# Point mutations in a nanobody directed at a cupin domain

Target, a cupin domain-containing protein from Alphaproteobacteria: MCNTTPPAPDVAAIGTKMLENNRIRVTEWRFKKKGDSTGWHKHEYDYVVVPLFTGILEIETPDKGRISWPVENGIPYTREANTEHDVINGNDFECAFIEVELLEPPQKK

Starting binder, a 115-residue nanobody (VHH): EVQLVESGGGLVQAGESLRLSCAASGSTGNFRFAGWYRQPPGKQREGVAAIFLRGTLRYAESVKGRFAISKANAKNTVYLQMNSLRPEDTAVYYCKVFEGYDEYWGQGTQVTVSS

Predicted complex (target, then binder):
């Protein structure tokens, strides 16, 4: 319940698919102004993020509330499948990052 | 387990200086991010200064030119040099680091600036 007020949905980040093959899908997410967000979503795959800016992403999470996640231009990070969040531009400027999803086949047990 | 301990706070007169320290135990000392935040009486916590992995520095407009953040990698310690202190700088000061993907906060140190 700690994250019940999402940002306005009509002020959304712009996703642009840049490439895709059997192994990866690459999307640029661009946030024109402070407060623009991806909207609440859940990731199906593990992924890598490559920021194209130095600044803050505000992350709404299901269990930790709102986290101010600092990123640095060109310094990548990863997230695991089933990450569920809303990613929001916390800066006074337009920002973007590259998201590379790893399209793994289902694990055998 | 990373633990952060702030120190160096206290009561000072306007115009004086203080240096805050944030010692990290249980850490390798290679922070992706380190920052100082403050919570003035009756107000929300606000960012003051930050240092990023590659050394980029960021400051709140209200402290630019007066405060300086730095780190000593060998000592796993982050510093905030606060010069020309003003009564409105009165707050509890917290350090925050990201080691890897994990966020850690200190318990805070009180800074009180009297006129």

The site centred on target strand residues Ser68 to Val71 and Tyr77 to Arg79, with the intervening loop that carries Glu72, Asn73 and Ile75. Of the binder's complementarity-determining regions (CDRs), CDR1 met target Pro70 and Pro76, CDR2 lay against Thr54 and the stretch from Pro70 to Ile75, and CDR3 covered Trp69, Pro70, Tyr77 and Thr78. Numbering is sequential along each chain and follows no antibody scheme.

All structures and binding effects described here were computed, and none was measured. Each mutant was built on and compared with the current lead, initially the starting binder.

## p.Phe33Met

Binder Phe33, in CDR1, rested against target Pro70 and was replaced by methionine. Predicted affinity was compromised. The mutant could not be placed reliably on the target, so no new contacts could be assigned. Aromatic rings stack well on proline, and a flexible chain may have been a poor substitute. Phe33 was retained.

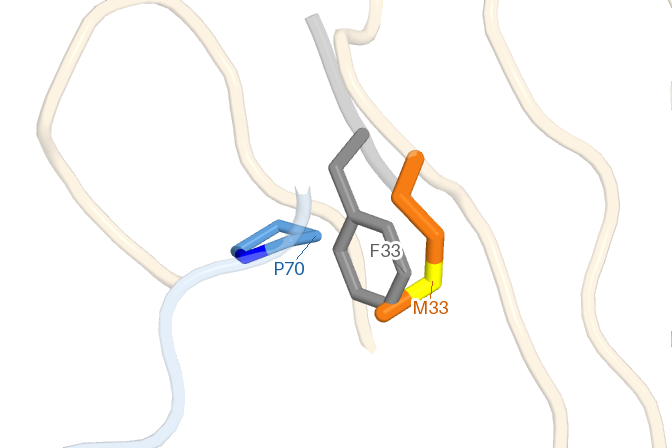
Binder p.Phe33Met beside target Pro70, with the old side chain in gray, the new one in orange and the target in blue. Here and below, any dashes link polar atoms that lie close in one sampled model; a bond that most other predictions lack is treated as absent in the text.

## p.Lys96Arg

Binder Lys96, in CDR3, only grazed target Ser68. For this binder, arginine there was predicted to be binding-neutral. Arg96 formed a hydrogen bond to the Ser68 backbone, but such a bond may do little more than replace one made with water. The mutation was not carried forward.

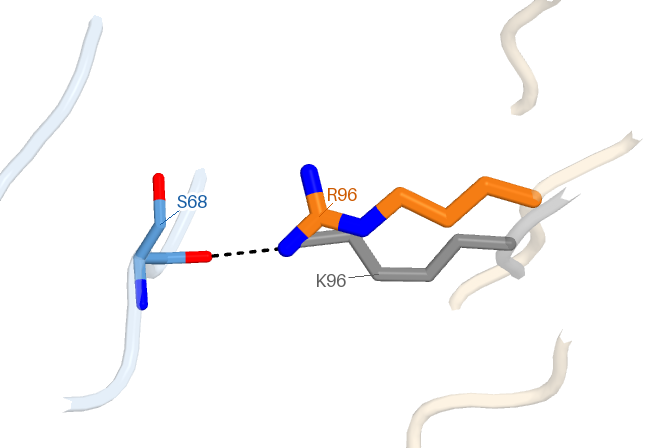
Binder p.Lys96Arg with target Ser68.

## p.Phe33Leu

Leucine was next placed at binder position 33, where the phenyl ring met target Pro70. Introducing it brought a decline in predicted binding, and the model settled on no dependable binding mode. Together with the methionine result, this suggested that hydrophobicity alone could not replace the flat ring. The current lead stood.

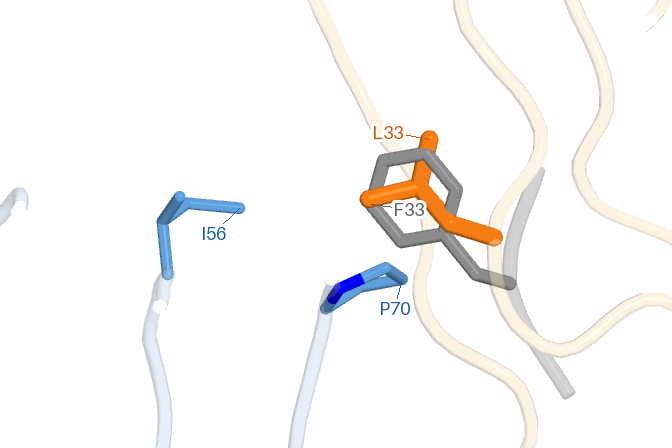
Binder p.Phe33Leu with target Ile56 and Pro70.

## p.Phe98Trp

Binder Phe98, in CDR3, lay against target Trp69 and Pro70. For modelled binding to the target, the change to tryptophan was beneficial. Trp98 kept the same partners, so the gain probably came from the broader indole covering their rings more fully. This mutant became the current lead.

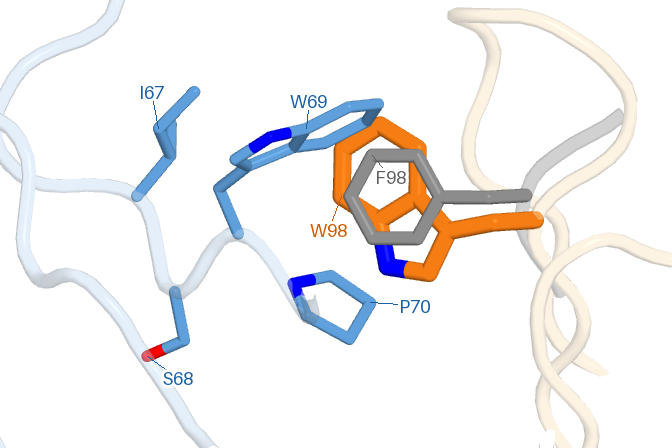
Binder p.Phe98Trp with target Ile67, Ser68, Trp69 and Pro70.

## p.Trp98Val

The newly installed binder Trp98, seated on target Trp69 and Pro70, was exchanged for valine. In the prediction, this seemed to hurt binding. Val98 still touched both residues, but binder Leu53 lost contact with target Ile75, as did binder Tyr101 with target Tyr77. A small, branched side chain may have changed how the whole nanobody sat. Trp98 was kept.

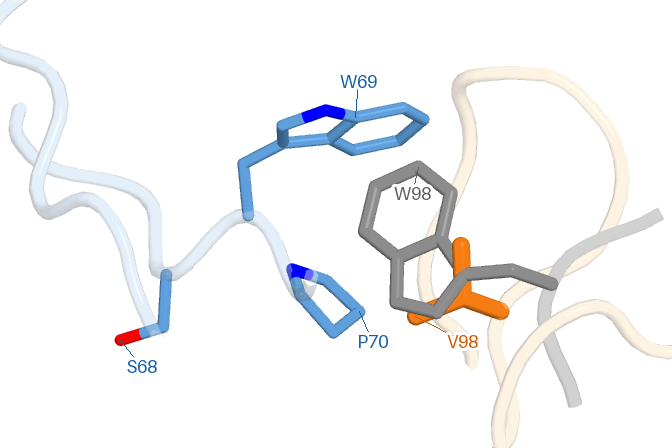
Binder p.Trp98Val with target Ser68, Trp69 and Pro70.

## p.Trp98Met

Methionine then replaced binder Trp98 over target Trp69 and Pro70. Computed affinity was compromised, and the current lead was unchanged. Met98 reached both partners, and binder Arg54 gained a hydrogen bond to the backbone of target Asn73. Since every residue tried at position 98 touched the same pair, the extent of aromatic surface probably mattered more than contact alone.

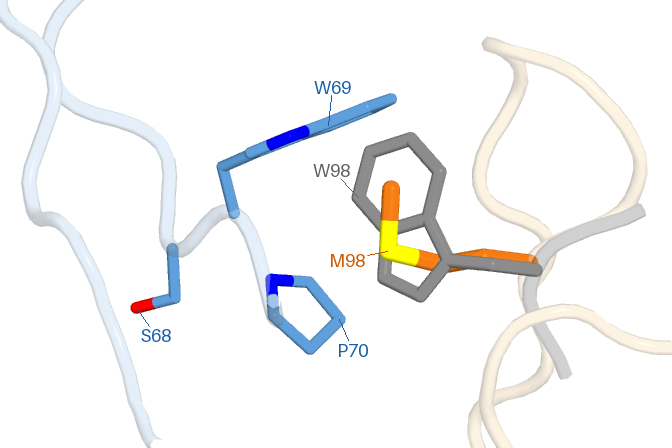
Binder p.Trp98Met with target Ser68, Trp69 and Pro70.

## p.Leu57Ile

Binder Leu57, in CDR2, had no persistent contact with the target. For this binder, its isomer isoleucine was binding-neutral in the model. Ile57 likewise stayed clear of the target, which plausibly explains why moving the branch point mattered so little. Leu57 remained.

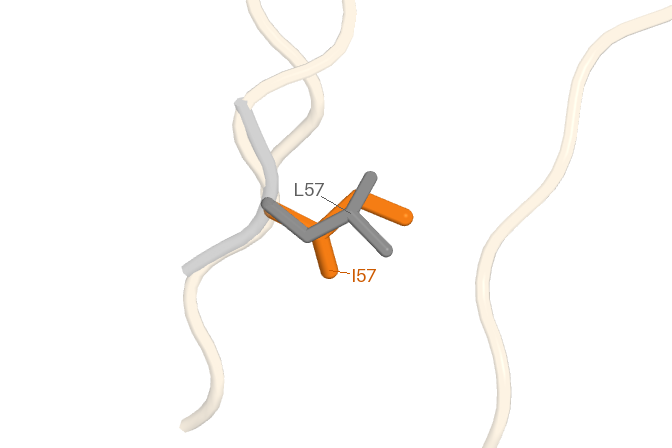
Binder p.Leu57Ile, with no target residue near enough to be drawn.

## p.Phe52His

Binder Phe52, in CDR2, nestled among target Thr54, Pro70, Val71 and Glu72. Introducing histidine produced a decline in computed binding. His52 held Thr54 and Glu72 but lost Pro70 and Val71, suggesting that a smaller, more polar ring was less suited to the nonpolar part of this patch. The mutation was set aside.

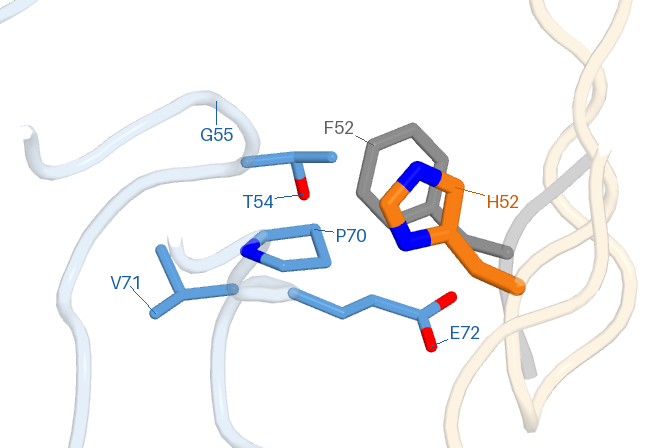
Binder p.Phe52His with target Thr54, Gly55, Pro70, Val71 and Glu72.

## p.Gly55Ile

Binder Gly55, in CDR2, made only glancing contact with target Glu72. For predicted binding, its replacement by isoleucine was severely harmful. No trustworthy complex emerged. Glycine permits backbone angles that other residues resist, so isoleucine may have distorted the CDR2 turn or crowded its surroundings. The glycine was retained.

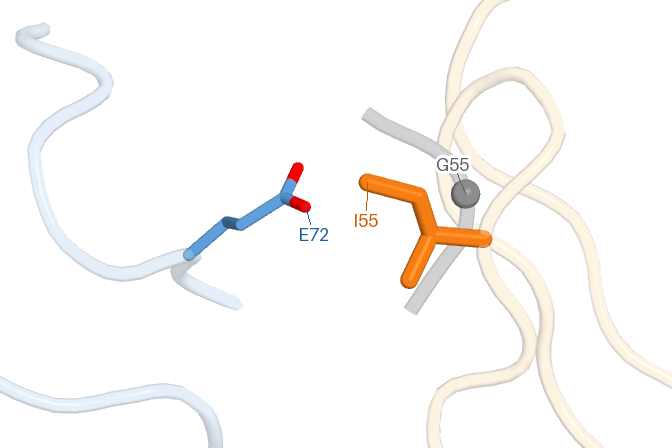
Binder p.Gly55Ile laid onto the earlier design's pose, with target Glu72.

## p.Phe52Leu

Leucine replaced the ring of binder Phe52, which spanned target Thr54, Pro70, Val71 and Glu72. This appeared to hurt modelled binding. Leu52 touched only Glu72, and binder Thr56 lost its contact with target Thr54. Binder Arg54 gained a hydrogen bond to the target Asn73 backbone, apparently too little to offset the lost packing. The current lead stood.

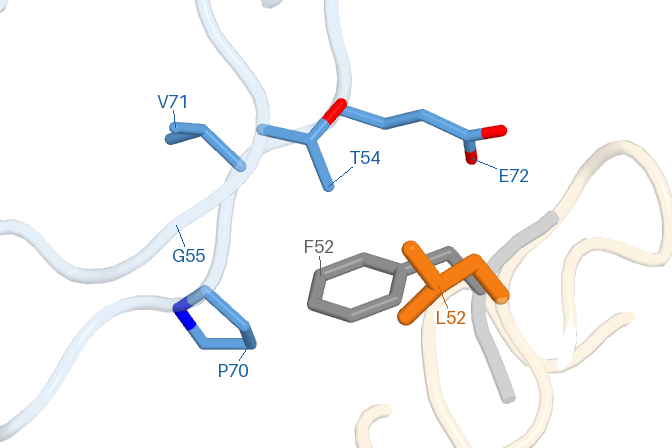
Binder p.Phe52Leu with target Thr54, Gly55, Pro70, Val71 and Glu72.

## p.Tyr101Thr

Binder Tyr101, in CDR3, leaned on target Trp69 and Tyr77 and was hydrogen-bonded to both the backbone and side chain of Thr78. With threonine in its place, predicted affinity was compromised. Thr101 merely brushed target Trp69 and Arg79, and binder Thr56 parted from target Thr54. Threonine also carries a hydroxyl, but it lacks the ring and was probably too short to reach Thr78. Tyr101 was kept.

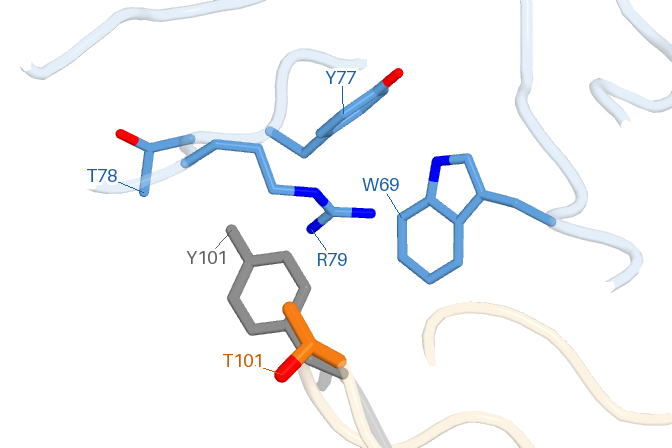
Binder p.Tyr101Thr with target Trp69, Tyr77, Thr78 and Arg79.

## p.Leu53Arg

Binder Leu53, in CDR2, touched target Ile75 and used its backbone to hydrogen-bond to target Glu72. For this binder, arginine there was predicted to help binding. Arg53 kept the backbone bond and gave up Ile75. Elsewhere, binder Phe52 gained contact with target Gly55, and binder Arg54 bonded to the target Asn73 backbone. CDR2 may have settled more closely, and positive charge near Glu72 may have contributed, although no salt bridge was seen. The current lead became p.Leu53Arg/p.Phe98Trp.

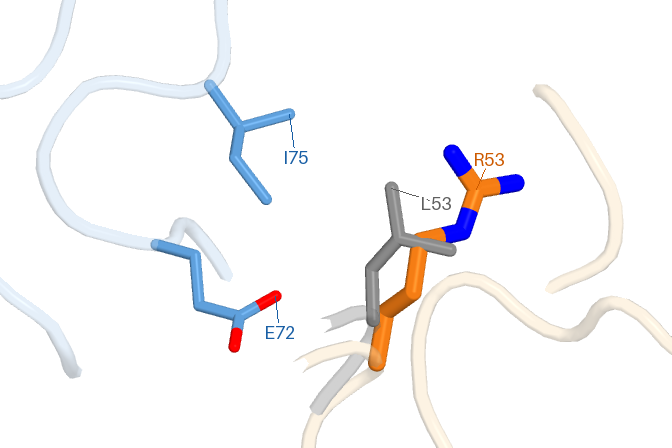
Binder p.Leu53Arg with target Glu72 and Ile75.

## p.Phe52Val

Binder Phe52 now contacted target Thr54, Gly55, Pro70, Val71 and Glu72. Introducing valine caused a steep decline in predicted binding. The mutant's position on the target was left uncertain, but valine was probably much too short to bridge these two target segments. It was not adopted.

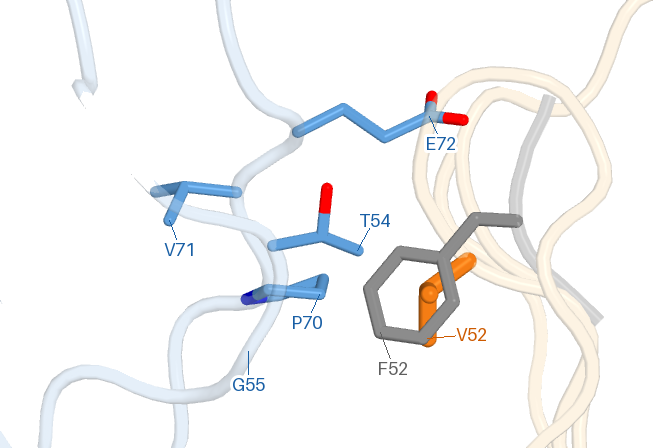
Binder p.Phe52Val laid onto the earlier design's pose, with target Thr54, Gly55, Pro70, Val71 and Glu72.

## p.Phe52Leu in the Arg53 background

Leucine was tried again for binder Phe52, which covered target Thr54, Gly55 and Pro70 to Glu72. For computed binding, it was very harmful, and the current lead was retained. Unlike the earlier leucine mutant, this one yielded no reliable arrangement on the target. The larger penalty suggested that a mutation's cost can depend on its neighbours, though there were no contacts to show how.

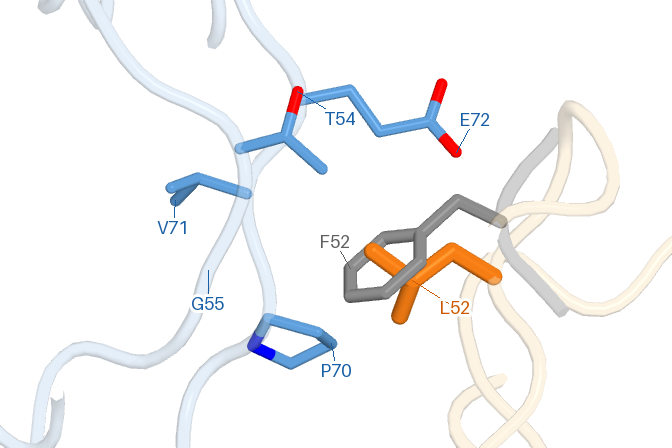
Binder p.Phe52Leu with target Thr54, Gly55, Pro70, Val71 and Glu72.

## p.Gly55Gln

Binder Gly55, which had no stable target contact in the current lead, was changed to glutamine. In the model, this seemed to hurt binding badly. The complex could not be predicted with confidence. Because a flexible polar residue and a branched hydrophobic one both fared poorly, the loop probably needed glycine's backbone freedom or small size. Glycine stayed.

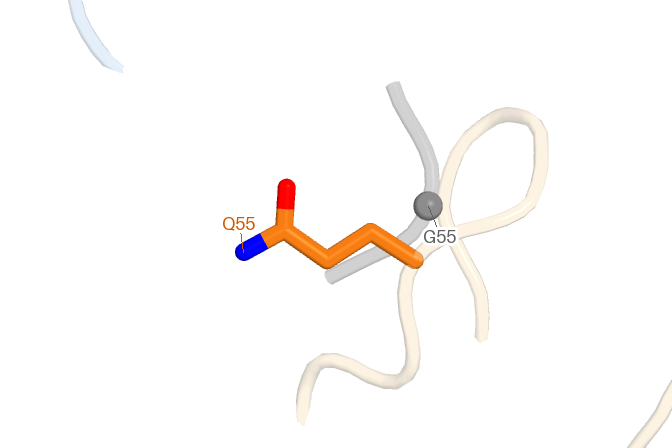
Binder p.Gly55Gln laid onto the earlier design's pose, with no target residue near enough to be drawn.

## p.Arg54Leu

Binder Arg54, in CDR2, lay along target Glu72 and Ile75, hydrogen-bonding to Glu72 through its own backbone and also bonding to the backbone of target Asn73. With leucine substituted, expected affinity was essentially unaltered. Leu54 preserved everything except the Asn73 bond, implying that the backbone bond and aliphatic packing mattered more here than charge. Arg54 was retained.

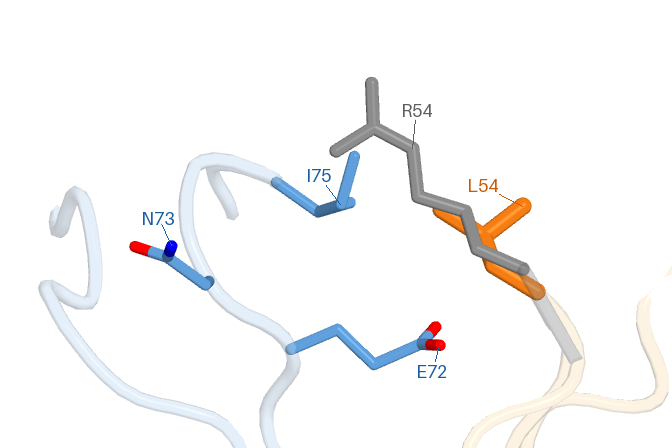
Binder p.Arg54Leu with target Glu72, Asn73 and Ile75.

## p.Phe52Gln

Glutamine took the place of binder Phe52 amid target Thr54, Gly55, Pro70, Val71 and Glu72. For this binder, the mutation was predicted to hinder binding greatly. No well-defined bound orientation was found. A flexible amide presumably supplied neither the flat face nor the nonpolar surface of the ring, and the current lead stood.

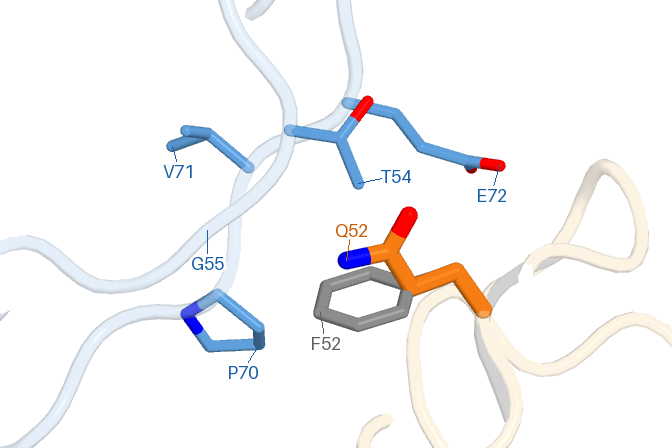
Binder p.Phe52Gln laid onto the earlier design's pose, with target Thr54, Gly55, Pro70, Val71 and Glu72.

## p.Phe52Trp

Binder Phe52, still against target Thr54, Gly55 and Pro70 to Glu72, was exchanged for tryptophan. Introducing it gave an improvement in predicted binding. Trp52 kept Thr54, Gly55 and Glu72, reached target Ile56, and traded the packing against Pro70 and Val71 for a hydrogen bond to the Val71 backbone. The indole probably suited the patch by combining a wider ring with an NH donor. The mutation was carried forward.

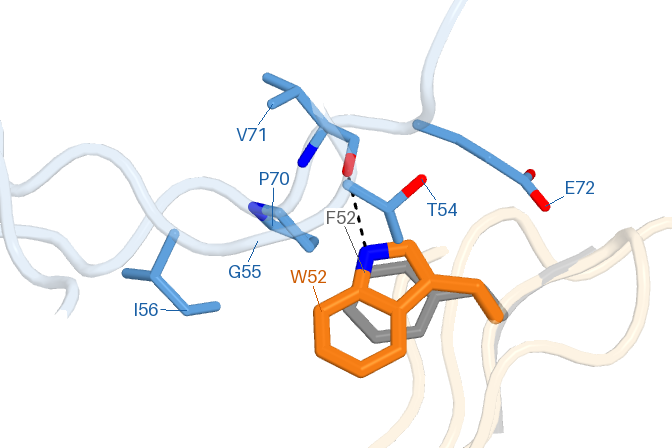
Binder p.Phe52Trp with target Thr54, Gly55, Ile56, Pro70, Val71 and Glu72.

## p.Phe52Trp/p.Leu53Arg/p.Phe98Trp

Best design overall: EVQLVESGGGLVQAGESLRLSCAASGSTGNFRFAGWYRQPPGKQREGVAAIWRRGTLRYAESVKGRFAISKANAKNTVYLQMNSLRPEDTAVYYCKVWEGYDEYWGQGTQVTVSS

This design was predicted to bind far better than the starting nanobody, with moderate confidence in its modelled interface. Around the mutated positions, binder Arg32 rested on target Trp69, binder Thr56 touched target Thr54, and binder Arg58 hydrogen-bonded to the backbone of that same threonine.

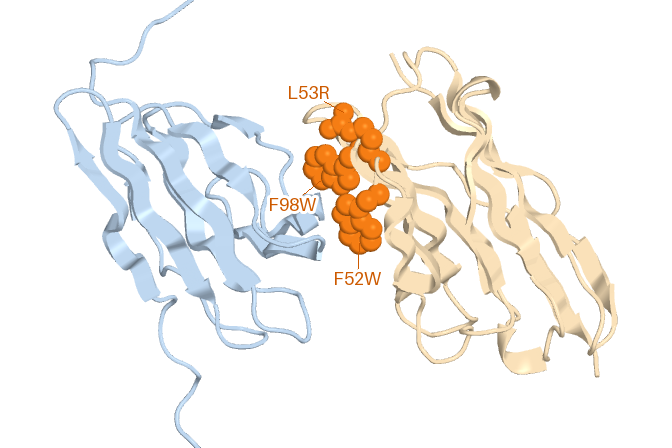
The whole final complex, with the target in pale blue, the binder in pale orange and side chains that differ from the start as orange spheres.

The predictions favored an interface carried by aromatic binder residues: Trp52 between the target segments around Gly55 and Val71, Trp98 over target Trp69 and Pro70, Phe33 on target Pro70, and Tyr101 against target Trp69 and Tyr77 while bonding to Thr78. In CDR2, they favored glycine at binder position 55 and arginine over leucine at 53, with the backbones of 53 and 54 bonded to target Glu72. Leucine at binder position 54, isoleucine at 57 and arginine at 96 were tolerated without gain. They argued against smaller or non-aromatic side chains at binder positions 33, 52, 98 and 101, against adding bulk at binder Gly55, and against assuming that a new hydrogen bond will repay lost aromatic packing.